Side-chain replacements in a minibinder against dephospho-CoA kinase

The site on dephospho-CoA kinase from Peptostreptococcus posed a problem of mixed chemistry. Its largely helical surface placed aromatic and aliphatic side chains among polar and charged ones, so a binder had to cover nonpolar patches without leaving buried polar groups unpaired. All structures and outcomes described here were computed, and none was tested in the laboratory.

Target sequence: MLKVGLTGNIGCGKSTISSLLEMRDYHIIDADLVTRDIYEYEDMIERIKIYFPAAVKNETVDRKTLGDIVFSDKDKLLTLNRIVHDKILSIIEMRIALYSRIHGDGGVVIIDGALLYETDFNKNLDKMIVVYCREDEQLNRILDRDKLTVPQALSRINSQQDQAEKVKSADYVVDNSGSIEDLYPKIDALEEKLLEWIEEKKSS

Starting binder, a helical protein of 73 residues: MSDEDLENFSAEELKELFDKQSKKFEKLYEELKKEYEENPDIDDDDYFDLFMKVMFAASSRLQKYYDFIEKNQ

Structure prediction before any mutation:
């Protein structure tokens, strides 16, 4: 199974590329969605209870209490990060294995995540696609689409690894600085690249 | 800088990268804390989601540099 990462910094439109690939019947594992829902897993709740017992009420994670704890204590934030990272990795690995078992090893699975480089998860993948956009377009899109204040938008931008570094490391770059109409032929080119990578893996 | 670039860095350069990322982590942490304290109308769940997205990215980068330093020391 060819494992392809799809990533991009906030405001670059990674979700648009992901949706267009999904419409072409590519299998997408949404790592950002896994991260959002992580606190609903029973084994995750039990682990949170061990390290943050005050944050678990009625066998559920109280997000406000957990936030208050880690907001006031950076070492506890780092502990929570490690716990969350380990669980996300296990879920994604399980979903890749399940998909490969059902559909065989000859296809591609796309791991869609904003933080694949930041978490070092890219090292588990065969190829990396980076969705890029010009910095001026990036900021405009964040302010217009994500309903963030300027300080919030800058905090999101500044939390991620620099886009230039990701572009340098990528196996393929999709430039999404233009309109959606400009994007359609770039998705066609991306699909040609995916098919090329699948064939290369078969010949190895 | 990619993980491949980190392999080419000296121990001194890696400590510099760690210290720079640590200062960035601290700055982001304090900025978000200040915004939360100054904006009583912020929905707690929306703020937690923003905080975790920002700090998870920043802390993951810090952890990566720390692990690389320990592995290669």
């Amino acid at each position: 199974m060819l494992k392809v990462g799809l990533t991009g910094n906030i405001g670059c439109g990674k979700s648009t590329i992901s949706s267009l690939l999904e419409m072409r019947d590519y299998h997408i594992i949404d790592a950002d969605l896994v991260t959002r829902d992580i606190y609903e897993y029973e084994d995750m709740i039990e682990r949170i209870k061990i390290y943050f017992p005050a944050a678990v009420k009625n066998e559920t994670v109280d997000r406000k209490t957990l936030g208050d704890i880690v907001f006031s204590d950076k070492d506890k934030l780092l502990t929570l990060n490690r716990i969350v990272h380990d669980k996300i990795l296990s879920i994604i690995e399980m979903r890749i294995a399940l998909y490969s078992r059902i559909h065989g090893d000859g296809g591609v699975v796309i791991i869609d995540g904003a933080l694949l480089y930041e978490t070092d998860f890219n090292k588990n993948l065969d190829k990396m696609i980076v969705v890029y956009c010009r910095e001026d377009e990036q900021l405009n899109r964040i302010l217009d689409r994500d309903k963030l204040t300027v300080p919030q938008a800058l905090s999101r931008i500044n939390s991620q690894q620099d886009q230039a570094e990701k572009v340098k490391s990528a196996d393929y770059v999709v430039d999404n600085s233009g309109s959606i109409e400009d994007l359609y032929p770039k998705i066609d080119a991306l699909e040609e690249k995916l098919l090329e990578w699948i064939e290369e893996k078969k010949s190895s | 800088m990619s993980d491949e670039d980190l392999e080419n860095f000296s121990a001194e350069e890696l400590k510099e990268l760690f210290d720079k990322q640590s200062k960035k982590f601290e700055k982001l942490y304090e900025e978000l804390k200040k915004e939360y304290e100054e904006n009583p109308d912020i929905d707690d769940d929306d703020y937690f989601d923003l905080f975790m997205k920002v700090m998870f990215a920043a802390s993951s980068r810090l952890q990566k540099y720390y692990d690389f330093i320990e592995k290669n020391q």

Each mutant was made from the running best, initially the starting binder, and compared with it. Replacements always refer to the binder, and residues in three-letter form belong to the target unless marked otherwise.

The first mutant changed aspartate 3 to methionine, methionine 55 to glutamine and arginine 61 to alanine. The aspartate had lain against Lys123 near Asp120, the methionine against Leu77, and the arginine along Glu118, Gln160 and Gln161, hydrogen bonding to the Gln160 backbone. The combination was predicted to be harmful and was dropped. No reliable pose emerged, so the loss of nonpolar packing or of the arginine's contacts could only be suspected.

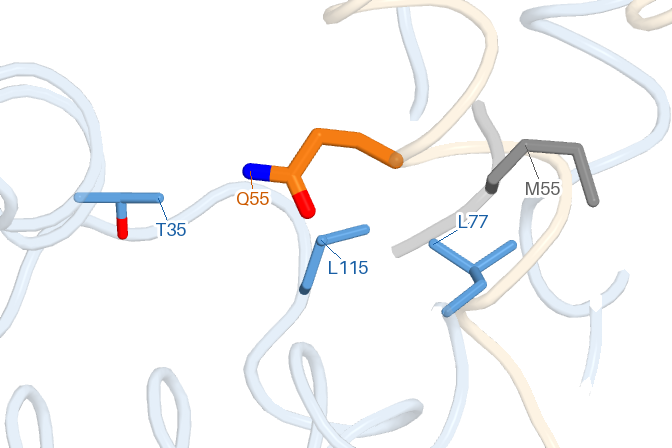
Methionine 55 to glutamine, laid onto the earlier pose near Thr35, Leu77 and Leu115, with the old side chain gray, the new one orange and target residues blue. Dashes in these pictures mark polar contacts in a single prediction; the discussion ignores those that don't recur across predictions.

Next, phenylalanine 56 was changed to tyrosine in the third helix, where its ring had rested on Val84, His85 and Leu115. This replacement was predicted to be very helpful and gave a new running best. The tyrosine kept Val84 and His85, reached Ile88 and Thr119, and hydrogen bonded to His85 and, through its backbone, to Asn81. The pose shifted, and binder Lys33 gained a salt bridge to Asp68. A ring with a polar tip probably suited this partly polar pocket, although the shift may have contributed.

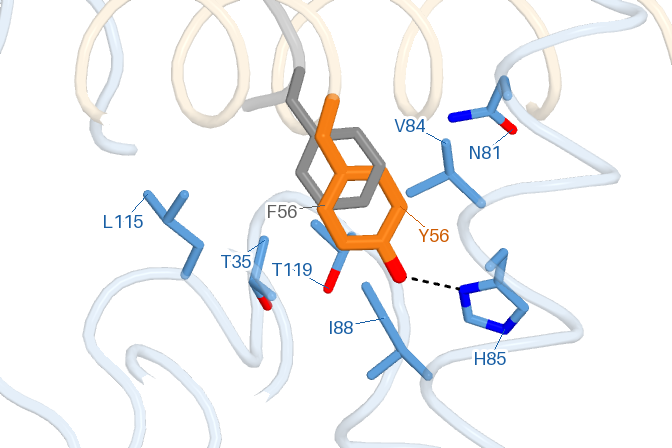
Phenylalanine 56 to tyrosine among Asn81, Val84, His85, Ile88, Leu115 and Thr119.

Aspartate 3 to glutamate was then paired with glutamate 35 to alanine. The aspartate had formed a salt bridge with Lys123, while the glutamate, in the second helix, had hydrogen bonded to Thr149 and touched Pro151 and Gln152. The pair was predicted to be very harmful and was discarded. The new glutamate only grazed Lys123, and the alanine retained just Pro151. Either lost polar interaction could have been responsible.

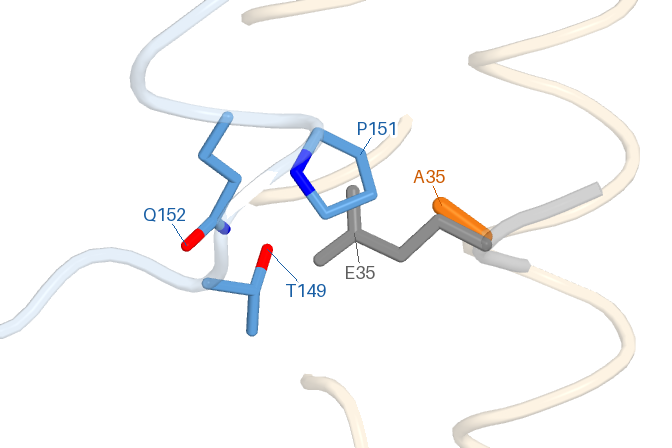
Glutamate 35 to alanine beside Thr149, Pro151 and Gln152.

Another mutant changed only phenylalanine 48 to tyrosine, at a third-helix position lying against Arg63 and Lys64. Here the added hydroxyl was predicted to be harmful, and phenylalanine stayed. The ring met the same residues, while the salt bridge from binder Lys33 to Asp68 disappeared. The local contacts offered no explanation.

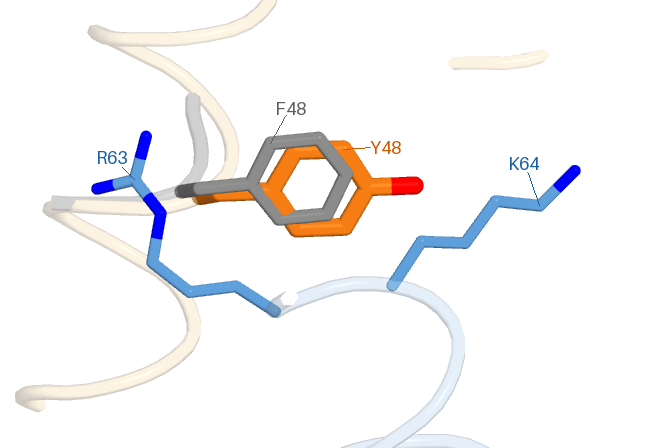
Phenylalanine 48 to tyrosine against Arg63 and Lys64.

Glutamate 30 to glutamine, methionine 52 to phenylalanine and tyrosine 65 to isoleucine were tested together. The glutamate had touched Phe71 and the methionine Tyr39 and Arg63, whereas the tyrosine had no stable partner. The set was predicted to be helpful, and all three replacements entered the running best. The phenylalanine added Leu66 to the methionine's contacts, the glutamine only brushed Phe71, and the isoleucine stayed clear of the target. Fuller coverage of a nonpolar patch was a plausible cause, but the phenylalanine was not tested alone.

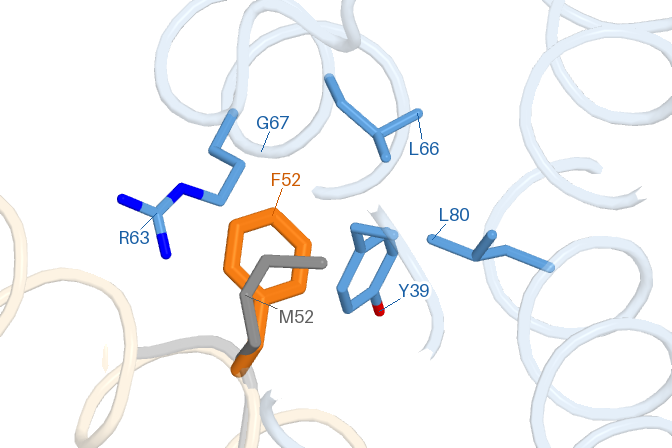
Methionine 52 to phenylalanine near Tyr39, Arg63, Leu66, Gly67 and Leu80.

The following mutant combined leucine 28 to valine in the second helix with alanine 58 to phenylalanine in the third. The leucine had touched Ser155, and the alanine had made no lasting contact. Predicted to be helpful, this pair was also carried forward. The valine met Ser155 and Asn158, and the phenylalanine lay on Asn158 and Ser159. The smaller residue may have made room for the ring over this stretch of target helix, though their contributions were not separated.

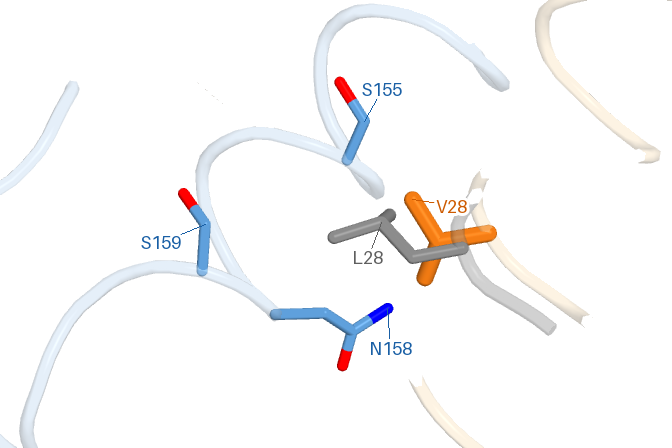
Leucine 28 to valine beside Ser155, Asn158 and Ser159.

Glutamate 26 to lysine was next combined with methionine 55 to isoleucine. The glutamate had leaned on Phe71 and formed a salt bridge with Lys74, and the methionine had contacted Val70 and Leu77. The mutant was predicted to be harmless, but with no gain the running best stood. The lysine kept Phe71 without the salt bridge, and the isoleucine kept Val70. New contacts, including a hydrogen bond from binder Lys24 to Asn158, may have offset the losses.

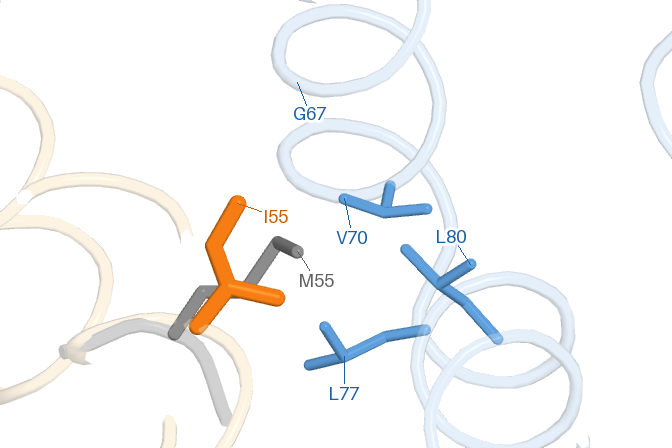
Methionine 55 to isoleucine near Gly67, Val70, Leu77 and Leu80.

Glutamate 26 to lysine, again at the Phe71 and Lys74 contact, was also tried with lysine 71 to alanine, at a position with no persistent target partner. These replacements were predicted to be harmless and were not adopted. The new lysine still lay on Phe71, and the alanine made no stable contact. Tolerance of the charge reversal suggested that the salt bridge contributed little, as is common for exposed ion pairs.

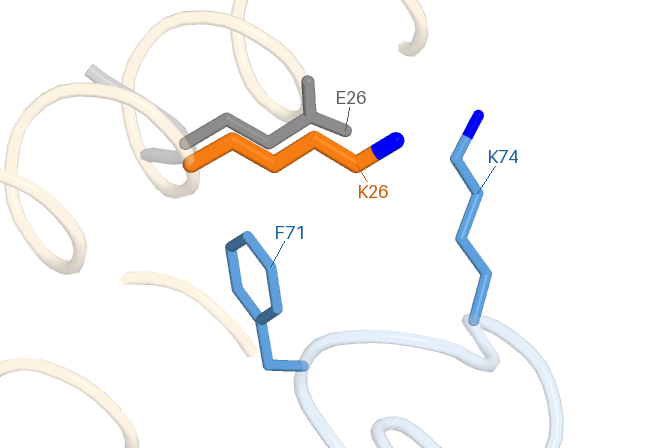
Glutamate 26 to lysine beside Phe71 and Lys74.

A further mutant changed valine 28 to proline, phenylalanine 48 to isoleucine and tyrosine 56 to serine. The valine had touched Ser155 and Asn158, and the phenylalanine Arg63 and Lys64. The tyrosine had sat among Thr35, Val84, His85, Ile88 and Thr119, hydrogen bonded to His85. The set was predicted to be very harmful and was rejected. The isoleucine preserved its contacts, but the proline and serine scarcely reached the target. Serine probably left the pocket empty, and proline, which lacks a backbone amide hydrogen, may also have distorted the second helix.

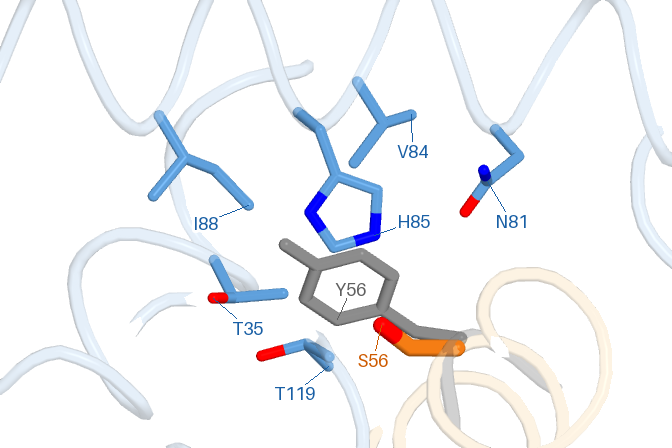
Tyrosine 56 to serine among Thr35, Asn81, Val84, His85, Ile88 and Thr119.

Aspartate 45 to glutamate, alanine 57 to asparagine and leucine 62 to glutamate all fell in the third helix. The aspartate had formed a salt bridge with Arg63, the alanine had fitted against Leu115 and Ser159, and the leucine had skimmed Leu77 and Leu78. Together they were predicted to be very harmful, leaving the running best unchanged. No dependable pose was obtained. Crowding at position 57 or a charge beside the target's leucines were possible causes, but neither was isolated.

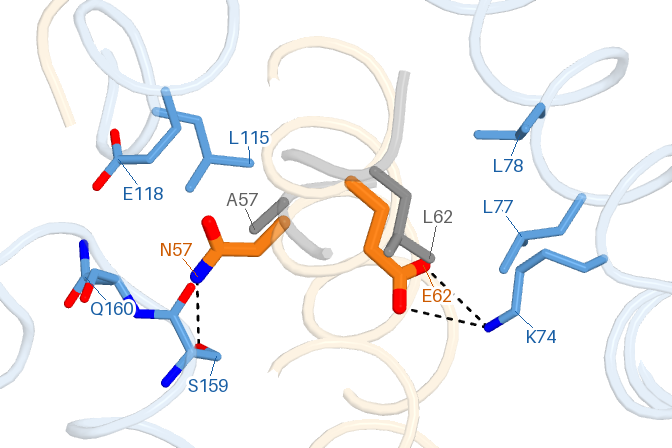
Alanine 57 to asparagine and leucine 62 to glutamate near Leu77, Leu78, Leu115 and Ser159.

Glutamate 26 to lysine then accompanied phenylalanine 48 to tyrosine, altering the residues that had met Phe71 and Lys74, and Arg63 and Lys64, respectively. This combination was predicted to be harmless and was not retained. Only the salt bridge was lost at those sites, and binder Lys53 gained one with Asp32. The earlier cost of the tyrosine therefore seemed to depend on the surrounding sequence.

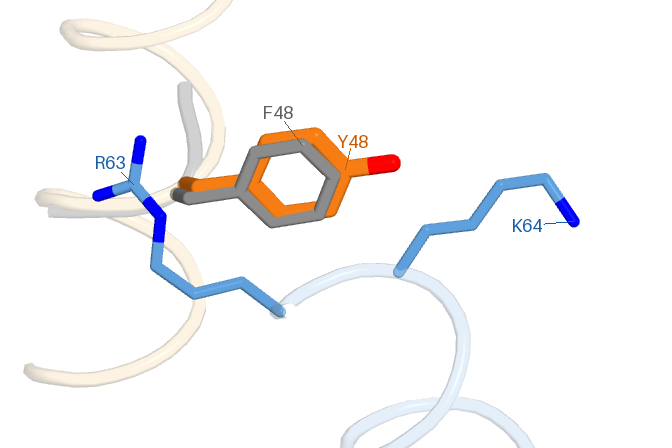
Phenylalanine 48 to tyrosine beside Arg63 and Lys64.

Alanine 11 to leucine was tested with phenylalanine 48 to tyrosine and methionine 55 to isoleucine. The alanine had no steady partner, the phenylalanine had lain on Arg63 and Lys64, and the methionine on Val70 and Leu77. The running best stayed, as the three were predicted to be harmless without being an improvement. The leucine remained off the interface, the tyrosine kept both contacts, and the isoleucine touched its surroundings only lightly. Close packing at position 55 was apparently not essential.

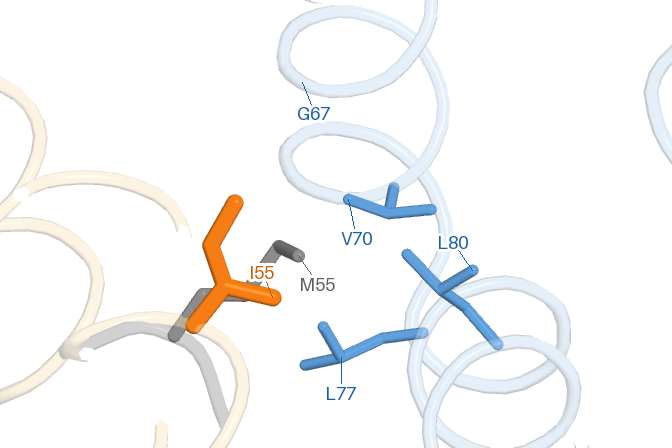
Methionine 55 to isoleucine among Gly67, Val70, Leu77 and Leu80.

Three aromatic residues were then replaced: phenylalanine 48 to leucine, phenylalanine 52 to tyrosine and phenylalanine 58 to tyrosine. The first had contacted Arg63 and Lys64, the second Tyr39, Arg63 and Leu66, and the third Asn158 and Ser159. The mutant was predicted to be harmless and was set aside. The leucine kept both partners, and binder Tyr52 added hydrogen bonds to the backbone of Arg63 and Gly67. However, binder Tyr58 lost Asn158, and binder Asp45 lost its salt bridge to Arg63, so gains and losses may have cancelled.

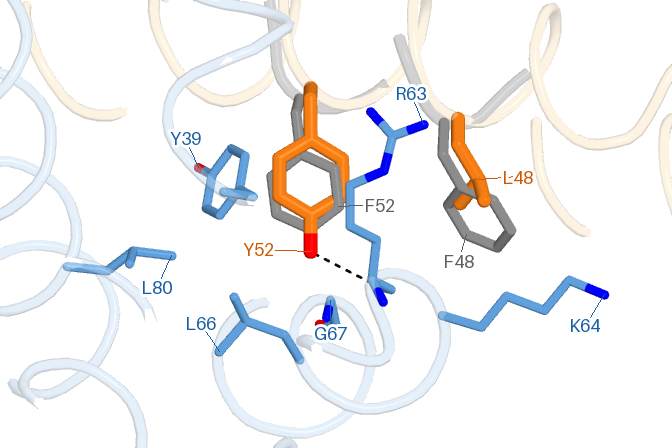
Phenylalanine 52 to tyrosine and phenylalanine 48 to leucine near Tyr39, Arg63, Lys64, Leu66 and Gly67.

Glutamate 31 to arginine was paired with aspartate 45 to asparagine. The glutamate had only grazed Pro151, while the aspartate had been ion paired with Arg63. Both were dropped after the pair was predicted to be harmful. The arginine found no stable partner, and the asparagine made a neutral hydrogen bond to Arg63. Since the preceding mutant had tolerated losing that salt bridge, the cause may instead have been a more positive binder facing basic target residues.

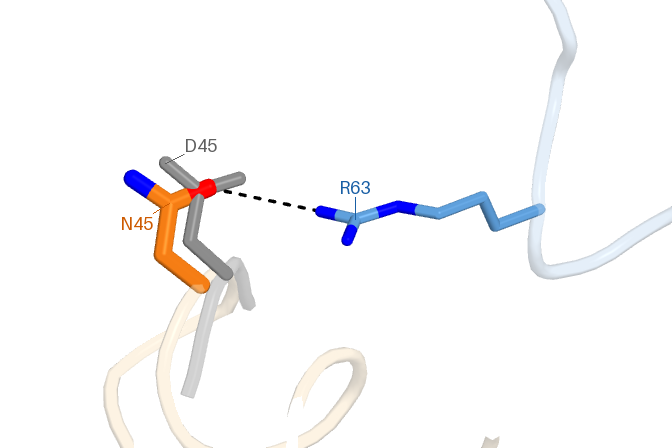
Aspartate 45 to asparagine beside Arg63.

Another mutant changed aspartate 3 to glutamine, lysine 24 to leucine and leucine 32 to tyrosine. The aspartate had paired with Lys123, the lysine had lain on Asn158, and the leucine on Gln152 and Ser155. These replacements were predicted to be harmful and were not kept. The tyrosine added a hydrogen bond to Ser155, but the glutamine and the new leucine hardly reached their partners. The weakened contacts may have outweighed the added bond.

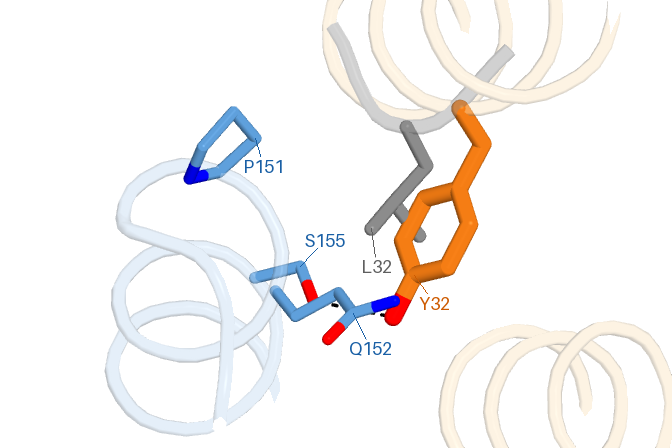
Leucine 32 to tyrosine near Pro151, Gln152 and Ser155.

Valine 28 to threonine was combined with phenylalanine 48 to tyrosine, at residues that had touched Ser155 and Asn158, and Arg63 and Lys64, respectively. The pair was predicted to be harmless and did not displace the running best. The tyrosine kept its contacts, and the threonine stayed on Ser155 while hydrogen bonding to Asn158, although binder Tyr29 lost its bond to Asp68. Threonine probably fitted because its shape resembles that of valine.

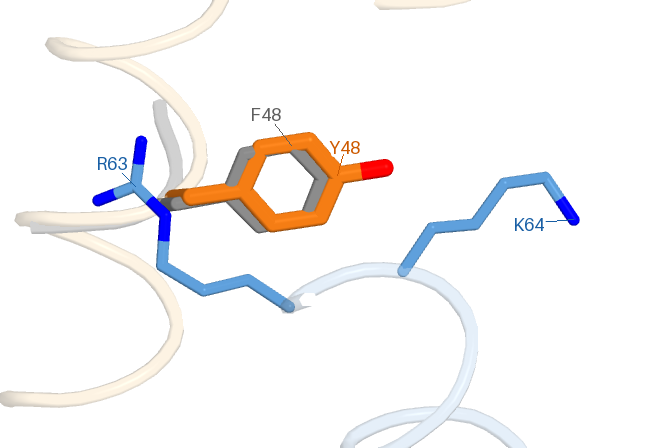
Phenylalanine 48 to tyrosine next to Arg63 and Lys64.

The best design overall carried leucine 28 to valine, glutamate 30 to glutamine, methionine 52 to phenylalanine, phenylalanine 56 to tyrosine, alanine 58 to phenylalanine and tyrosine 65 to isoleucine. It was predicted to be a large improvement on the start, with a confidently modelled interface.

Final binder: MSDEDLENFSAEELKELFDKQSKKFEKVYQELKKEYEENPDIDDDDYFDLFFKVMYAFSSRLQKIYDFIEKNQ

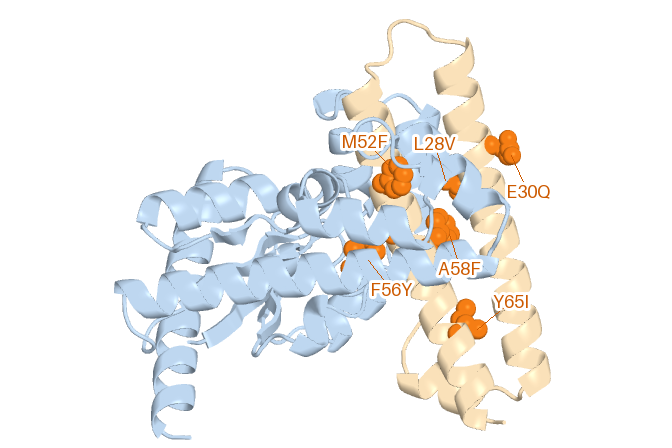
The final complex, with the target pale blue, the binder pale orange and side chains that differ from the start as orange spheres.

The predictions favored an interface built on the binder's third helix and supported by its second. The clearest preference was for tyrosine at position 56, filling the pocket at Val84, His85 and Ile88 and hydrogen bonding to His85. Evidence from combined replacements favored aromatic rings at 52, against Tyr39 and Leu66, and at 58, over Ser159, with a small branched residue at 28. Position 55 accepted methionine or isoleucine, position 48 usually tolerated another bulky side chain, and position 26 accepted either charge.

The predictions also favored keeping aspartate at 3 and 45, glutamate at 35, alanine at 57 and arginine at 61, although each was changed only alongside other residues. With the same caution, they argued against a small residue at 56, proline within the second helix, and polar or charged groups at 55, 57 and 62, which faced the target's leucines.